The target is an acyl carrier protein from Bacteroidota.

Target sequence: MEKEIKLGVYRILRKLGVNREEIYPEAKFNTDYFFDDMDWNCFLFFIESKFNISISDDEQKELVTVANTIDIVDRHVHAMHIN

Starting nanobody, numbered sequentially like the target: QVQLQESGGGLVQAGGSLRLSCAASGSLDNVLLMGWYRQAPGKEREFVAGIDDDEYINYADSVKGRFTISRDNAKNTVYLQMNSLKPEDTAVYYCAVMVLVPSGSGSYRGRLYDYWGQGTQVTVSS

Modelled complex:
Amino acid sequence: MEKEIKLGVYRILRKLGVNREEIYPEAKFNTDYFFDDMDWNCFLFFIESKFNISISDDEQKELVTVANTIDIVDRHVHAMHIN
Amino acid sequence: QVQLQESGGGLVQAGGSLRLSCAASGSLDNVLLMGWYRQAPGKEREFVAGIDDDEYINYADSVKGRFTISRDNAKNTVYLQMNSLKPEDTAVYYCAVMVLVPSGSGSYRGRLYDYWGQGTQVTVSS
Repeated sequence: MEKEIKLGVYRILRKLGVNREEIYPEAKFNTDYFFDDMDWNCFLFFIESKFNISISDDEQKELVTVANTIDIVDRHVHAMHIN
Repeated sequence: QVQLQESGGGLVQAGGSLRLSCAASGSLDNVLLMGWYRQAPGKEREFVAGIDDDEYINYADSVKGRFTISRDNAKNTVYLQMNSLKPEDTAVYYCAVMVLVPSGSGSYRGRLYDYWGQGTQVTVSS
């Protein structure tokens, strides 16, 4: 479950043009990838559409690192698949 | 460079339907996302619907179940079928594409660029 989510998030980052060697859990979107508003809008679109989730404004504040994204997606997917 | 041409806007009564088209031309390599945005008078531009290069789709909550986005890859054209139109759907509708330019030598990542159409007016009378 979390492994599939991790690979999906990594694939989205590569789709956005982040080089493979720059993708690791501790990477920060603002300081390591220099995401601007367009990068953020596209990233959120891809995450929400791929995983069929809706990330709230409050949850978006937690999106500092790649690992934070994986955790938030995992939380939503786990909530949909209780058991 | 990417050029976008919207069509299909107009005046329709509430409950009616319209189909918008957006034809894309130019340098269409690495188009990641095609979508529709709208801007009502006195409001900020808002997302309506989008379709990505893996054909995943997302809609704004306000249009779910009423609007349908689709794409014809052979024609490089995206469509927005708008059903059950309401007066609050009145806006200028813009087509947009997001394009990735891959990283060059010494670059840590590629860059996203957006391209926009001129907009088409949709007016829904009550």

Every structure and effect described here is a model's prediction, plausible but untested by experiment.

## Mutant 1

In the binder's CDR3, Tyr108 lies against target Tyr33 and Phe34 and hydrogen-bonds to target Asn19. What does Tyr108His do?

Prediction: The swap is expected to hurt. The model cannot place this binder reliably, so the cause is uncertain; histidine may cover the aromatic patch less well.

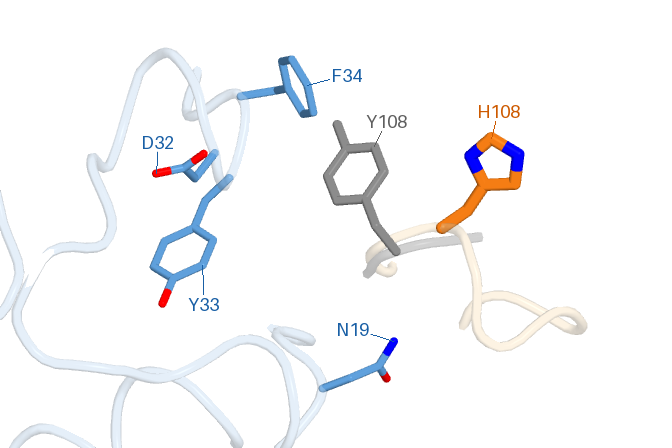
Tyr108His near target Asn19, Tyr33 and Phe34, with the old side chain gray, the new one orange and target residues blue. Each close-up shows one of several predicted models, with close polar atoms joined by dashes; the text goes by what most predictions agree on, which may be fewer bonds.

## Mutant 2

Asn58, in CDR2, rests on target Phe45. How does Asn58Gly fare?

Prediction: It is predicted to improve binding and becomes the best design so far. Glycine only grazes target Phe45 and Ser49, but binder Tyr56 gains contact with target Lys15 and Phe46, and binder Glu55 pairs with target Lys50. Binder Asp54 loses its salt bridge to Lys15. The loop may be settling differently.

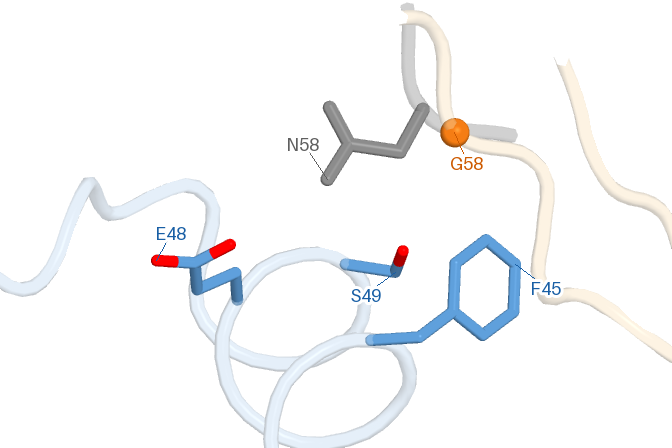
Asn58Gly beside target Phe45, Glu48 and Ser49.

## Mutant 3

Leu33 of CDR1 contacts target Phe45 and Phe46. What happens with Leu33Phe?

Prediction: This is predicted to destabilize the complex severely. No dependable binding arrangement emerges, perhaps because a rigid ring cannot fit where leucine does.

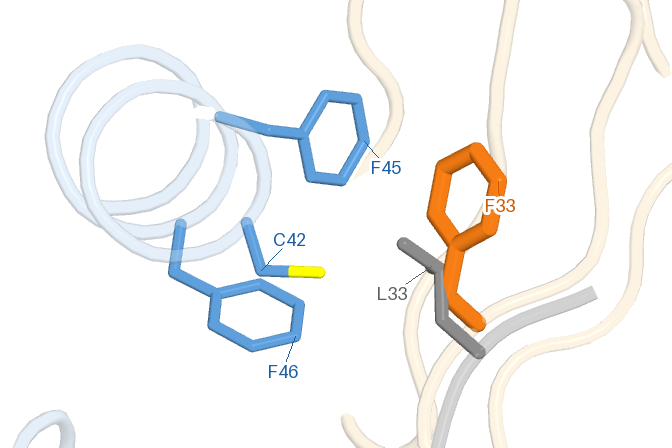
Leu33Phe with target Cys42, Phe45 and Phe46.

## Mutant 4

Gly50, in CDR2, just brushes target Phe45. What follows from Gly50Ile?

Prediction: The mutant is predicted to bind worse. Isoleucine reaches Phe45, but binder Glu55 loses target Lys50 and binder Leu100 loses target Leu16. The added bulk may shift the binder's seating.

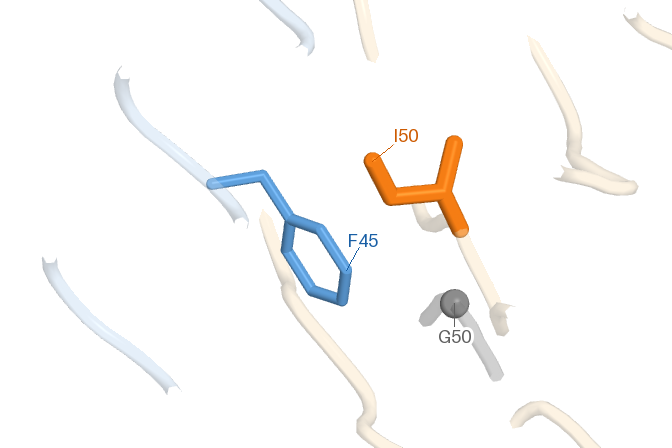
Gly50Ile next to target Phe45.

## Mutant 5

Binder Tyr108 touches target Glu22, Tyr33 and Phe34, with backbone bonding to Asn19. What about Tyr108Arg?

Prediction: The swap is expected to help, and it is carried forward. Arginine forms a salt bridge with target Asp39, hydrogen-bonds to the backbone of target Leu16 and Tyr33, and lies along Val18 and Tyr33. Binder Arg109 gives up its hold on Tyr33. A long, positive side chain probably suits this site because it reaches the acid and backbone oxygens together, which the shorter histidine is unlikely to manage.

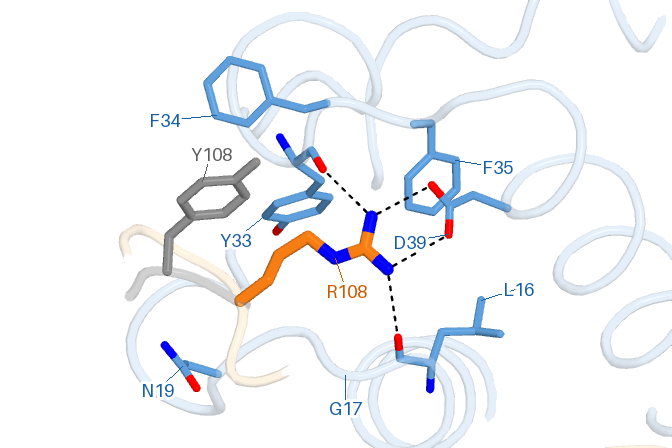
Tyr108Arg among target Leu16, Tyr33 and Asp39.

## Mutant 6

Tyr56 of CDR2 leans on target Phe46 and Lys50. Does Tyr56Asp matter?

Prediction: It is predicted to be harmless but no gain, so tyrosine stays. Aspartate touches target Ser49 instead, suggesting that the ring contributes little.

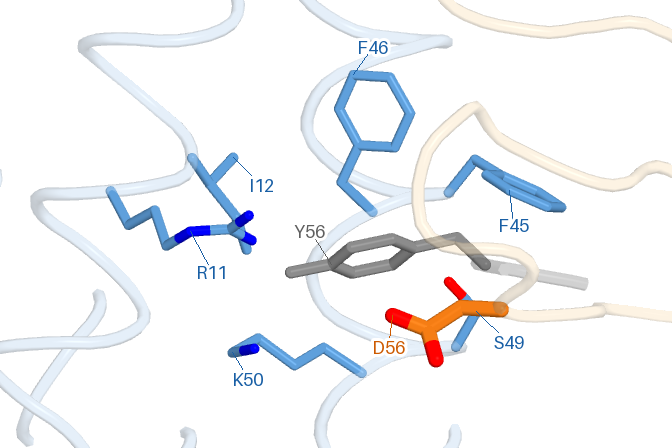
Tyr56Asp near target Phe46, Ser49 and Lys50.

## Mutant 7

Binder Tyr56 contacts target Phe46 and Lys50, and binder Gly58 skims Phe45 and Ser49. In CDR3, Leu100 meets target Leu16 and Gly17, while Tyr113 grazes Met38. How does Tyr56Arg + Gly58Pro + Leu100Thr + Tyr113Phe fare?

Prediction: The combination is predicted to impair binding greatly. Arg56 and Thr100 hydrogen-bond to the target backbone at Ser49 and Lys15 respectively, Pro58 meets Phe45, and Phe113 still grazes Met38. Lost hydrophobic contact at 100 or backbone strain from proline could be responsible, but no swap is isolated.

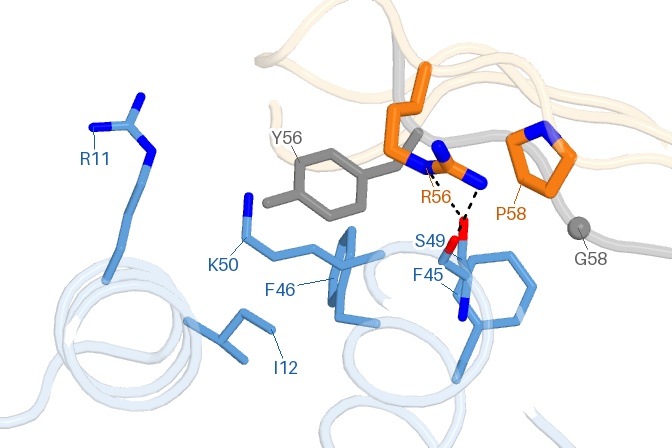
Tyr56Arg + Gly58Pro near target Phe45, Ser49 and Lys50.

## Mutant 8

Asp52, in CDR2, forms a salt bridge with target Lys15 and touches Phe46. What does Asp52Leu change?

Prediction: Binding is expected to stay about the same, and the swap is not kept. Leucine lies against both target residues, while binder Asp53 and Asp54 lose their salt bridges. Nonpolar contact may make up for the lost charge pairing.

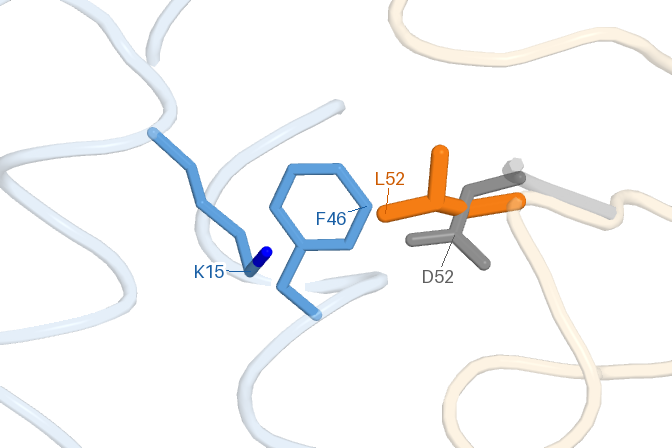
Asp52Leu with target Lys15 and Phe46.

## Mutant 9

Nearby, binder Asp54 pairs with target Arg11. What is the effect of Asp54Thr?

Prediction: This swap is predicted to be harmful. Threonine only brushes target Lys15, and binder Asp53 also loses its bridge to that lysine. This basic patch probably favors an acid at 54.

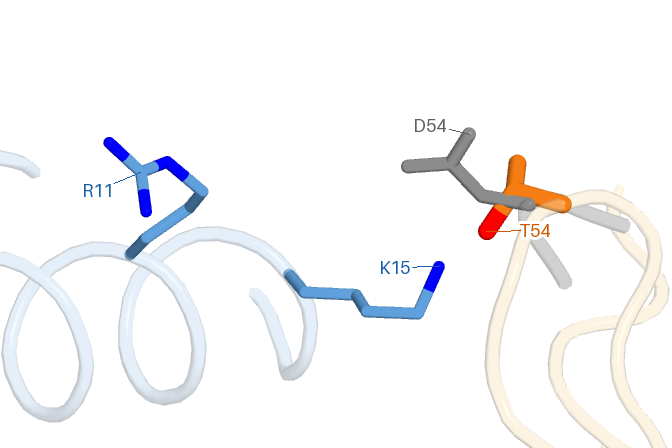
Asp54Thr near target Arg11 and Lys15.

## Mutant 10

Gly110 of CDR3 lightly touches target Leu16 and Gly17. How does Gly110Ser do?

Prediction: It is expected to hurt. Serine adds no real contact, and binder Leu100 loses target Gly17. The loop may need glycine's backbone freedom here.

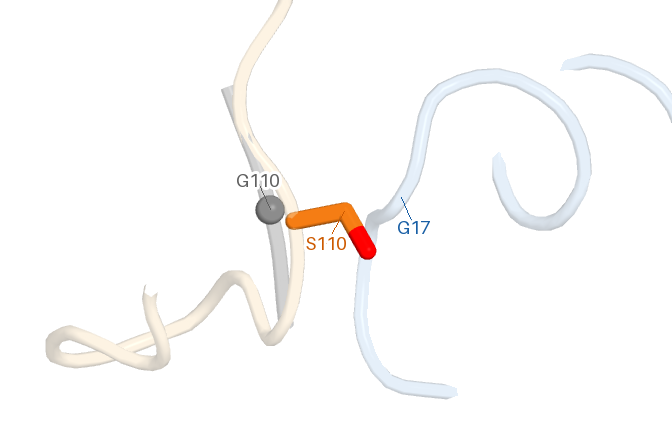
Gly110Ser beside target Gly17.

## Mutant 11

Binder Tyr56 still rests on target Phe46 and Lys50. What comes of Tyr56Val?

Prediction: The swap is predicted to be neutral and is set aside. Valine scarcely reaches target Phe45 and Ser49. Together with the aspartate result, this suggests a tolerant position.

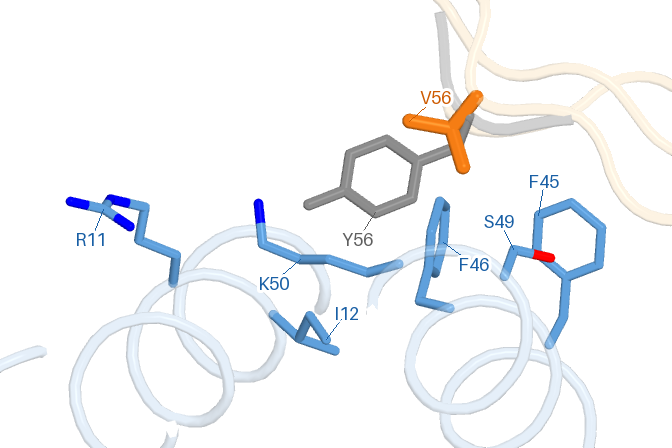
Tyr56Val near target Phe45, Phe46, Ser49 and Lys50.

## Mutant 12

Asp114, late in CDR3, sits against target Met38. What happens with Asp114Ser?

Prediction: The mutant is predicted to bind worse. Serine keeps the Met38 contact, while CDR3's hydrogen bonds to target Asn19 rearrange and binder Ser107 leaves target Glu22. The local contact does not explain the decline.

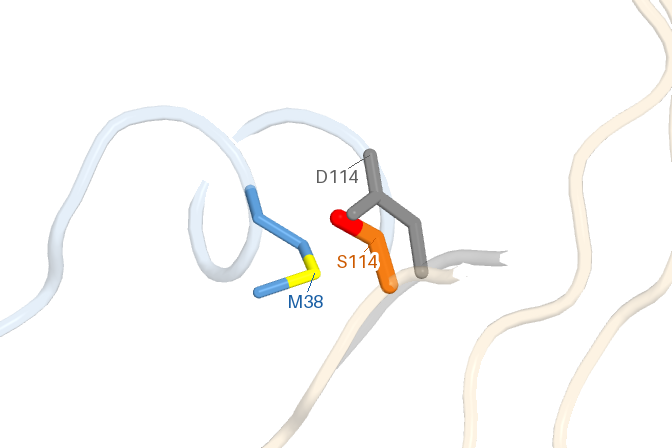
Asp114Ser against target Met38.

## Mutant 13

Binder Leu32 touches target Lys15 and Leu16, and binder Asp53 pairs with Lys15. Binder Ser107 hydrogen-bonds to target Asn19 and Asp32 and touches Glu22, while binder Leu112 contacts target Met38 and Cys42. What does Leu32Tyr + Asp53Glu + Ser107Leu + Leu112Pro do?

Prediction: These swaps are predicted to destabilize the complex badly, leaving no trustworthy placement. Leucine lacks serine's hydroxyl and proline restricts the backbone, but the blame cannot be assigned.

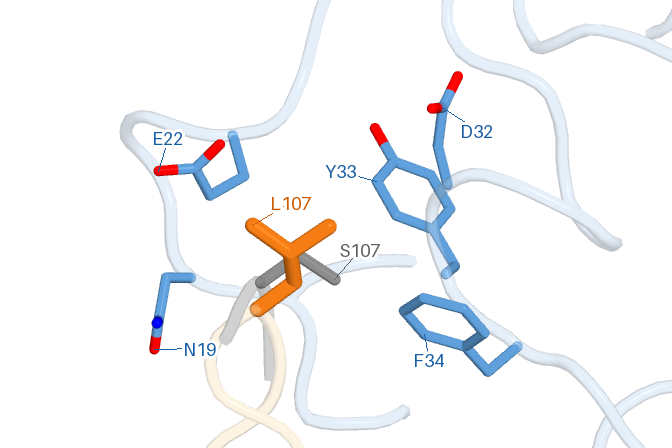
Ser107Leu near target Asn19, Glu22 and Asp32.

## Mutant 14

Binder Asp52 engages target Lys15 and Phe46, and binder Gly58 skims Phe45 and Ser49. Binder Gly106 and Ser107 both bond to target Asn19, with Ser107 also reaching Glu22 and Asp32. How does Asp52Leu + Gly58Asn + Gly106Thr + Ser107Gly fare?

Prediction: The mutant is predicted to bind far worse. Leu52 contacts Lys15 and Phe46, and Asn58 returns to Phe45. Thr106 makes no lasting contact, and Gly107 retains only backbone bonding to Asn19. Asp52Leu alone was neutral, and Asn58 reverses an earlier gain. A loosened CDR3 may add to the cost.

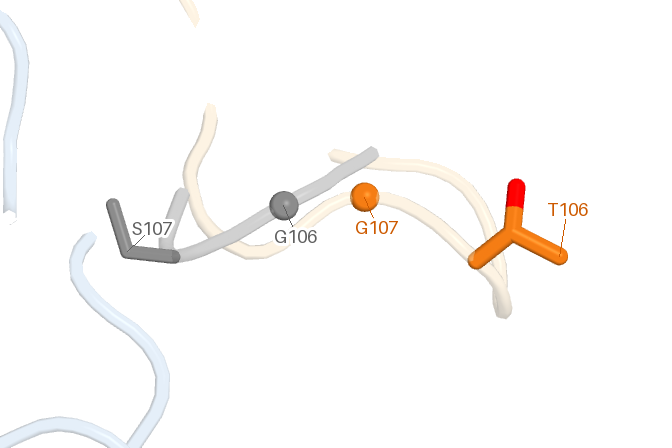
Gly106Thr + Ser107Gly, with the old binder laid onto the new pose and no target residue close enough to draw.

## Mutant 15

Binder Gly58 makes only glancing contact with target Phe45 and Ser49. What about Gly58Leu?

Prediction: It is predicted to impair binding. Leucine contacts target Phe45, Glu48 and Ser49, but binder Leu32 loses target Leu16. As with asparagine, simply filling this space seems insufficient.

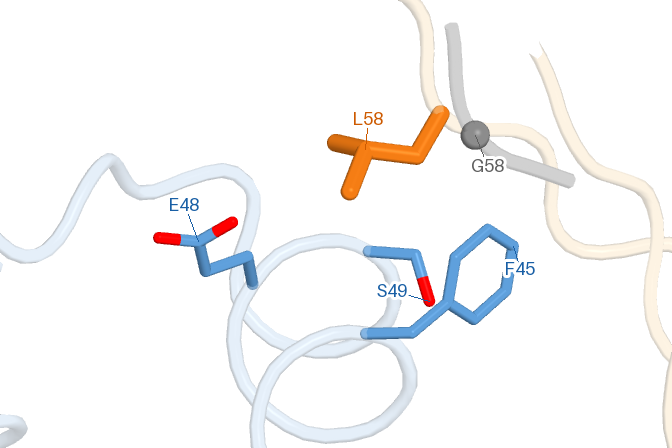
Gly58Leu with target Phe45, Glu48 and Ser49.

## Mutant 16

Leu112 of CDR3 lies on target Met38 and Cys42. What does Leu112Val do?

Prediction: The swap is predicted to be helpful, giving a new best design so far. Valine keeps those contacts and adds target Asp39, including a backbone hydrogen bond. Binder Ser105 reaches target Phe34 and binder Arg108 reaches Phe35, although binder Asp53 and Asp54 lose their salt bridges. The shorter side chain may let CDR3 sit closer.

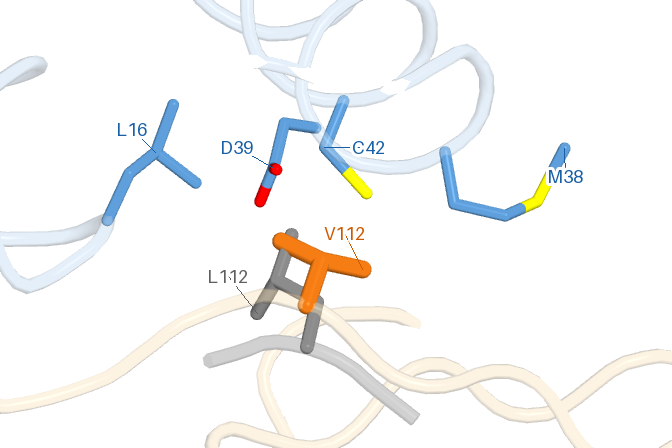
Leu112Val among target Met38, Asp39 and Cys42.

## Mutant 17

Binder Gly58 skims target Phe45 and Ser49. Binder Gly106, Ser107 and Arg109 all bond to target Asn19; Ser107 also reaches target Glu22 and Asp32, and Arg109 the backbone of Arg14 and Gly17. How does Gly58Tyr + Gly106Ser + Ser107Thr + Arg109Tyr fare?

Prediction: The set is predicted to stabilize the complex and is kept. Tyr58 lies against Phe45 and Ser49. Ser106, Thr107 and Tyr109 preserve their predecessors' hydrogen bonds, and Tyr109 adds packing against target Val18 and Asn19. Binder Asp53 and Asp54 now pair with target Lys15 in place of binder Asp52. Added ring contact over intact hydrogen bonds may explain the gain, though no single swap can be credited.

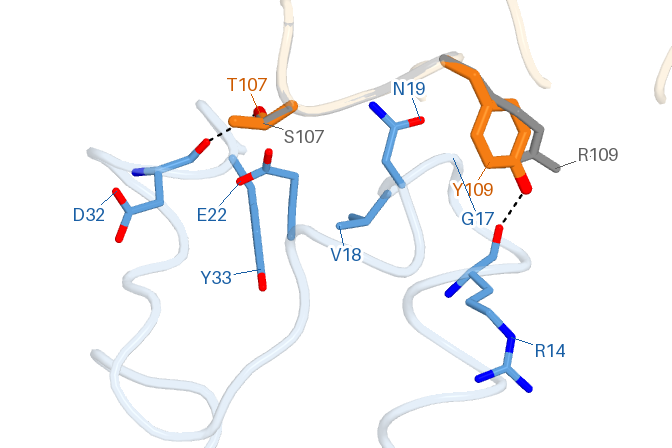
Ser107Thr + Arg109Tyr along target Arg14, Gly17, Asn19, Glu22 and Asp32.

## What the target wants

Mutant 17 is the best design overall and is predicted to bind far better than the start. It carries Asn58Tyr + Gly106Ser + Ser107Thr + Tyr108Arg + Arg109Tyr + Leu112Val.

Final sequence: QVQLQESGGGLVQAGGSLRLSCAASGSLDNVLLMGWYRQAPGKEREFVAGIDDDEYIYYADSVKGRFTISRDNAKNTVYLQMNSLKPEDTAVYYCAVMVLVPSGSSTRYGRVYDYWGQGTQVTVSS

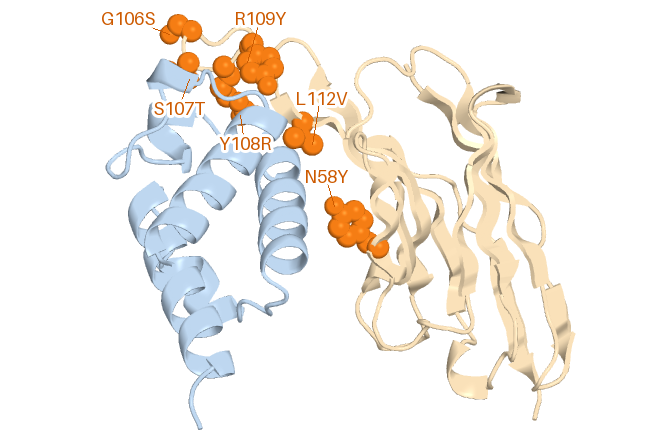
The final complex, with the target pale blue, the binder pale orange and side chains that differ from the start as orange spheres.

The predictions favor a CDR3 whose residues 106 to 110 hydrogen-bond along the target's Gly17 to Asn19 loop. They favor arginine at binder position 108, reaching target Asp39, and compact valine at 112, against target Met38 and Cys42. The best design also has small hydroxyl side chains at 106 and 107 and tyrosine at 109, supported only as part of a set.

Elsewhere on the binder, they favor keeping Leu33 against target Phe45, Asp54 near target Arg11 and Lys15, Gly110 in the loop and Asp114 by target Met38. Positions 52 and 56 tolerate the single swaps tried. At 58, glycine does better than asparagine or leucine, while tyrosine is supported only in combination.

The predictions argue against added bulk at binder positions 33, 50 and 110, histidine at 108, and the loss of the acid at 54 or 114.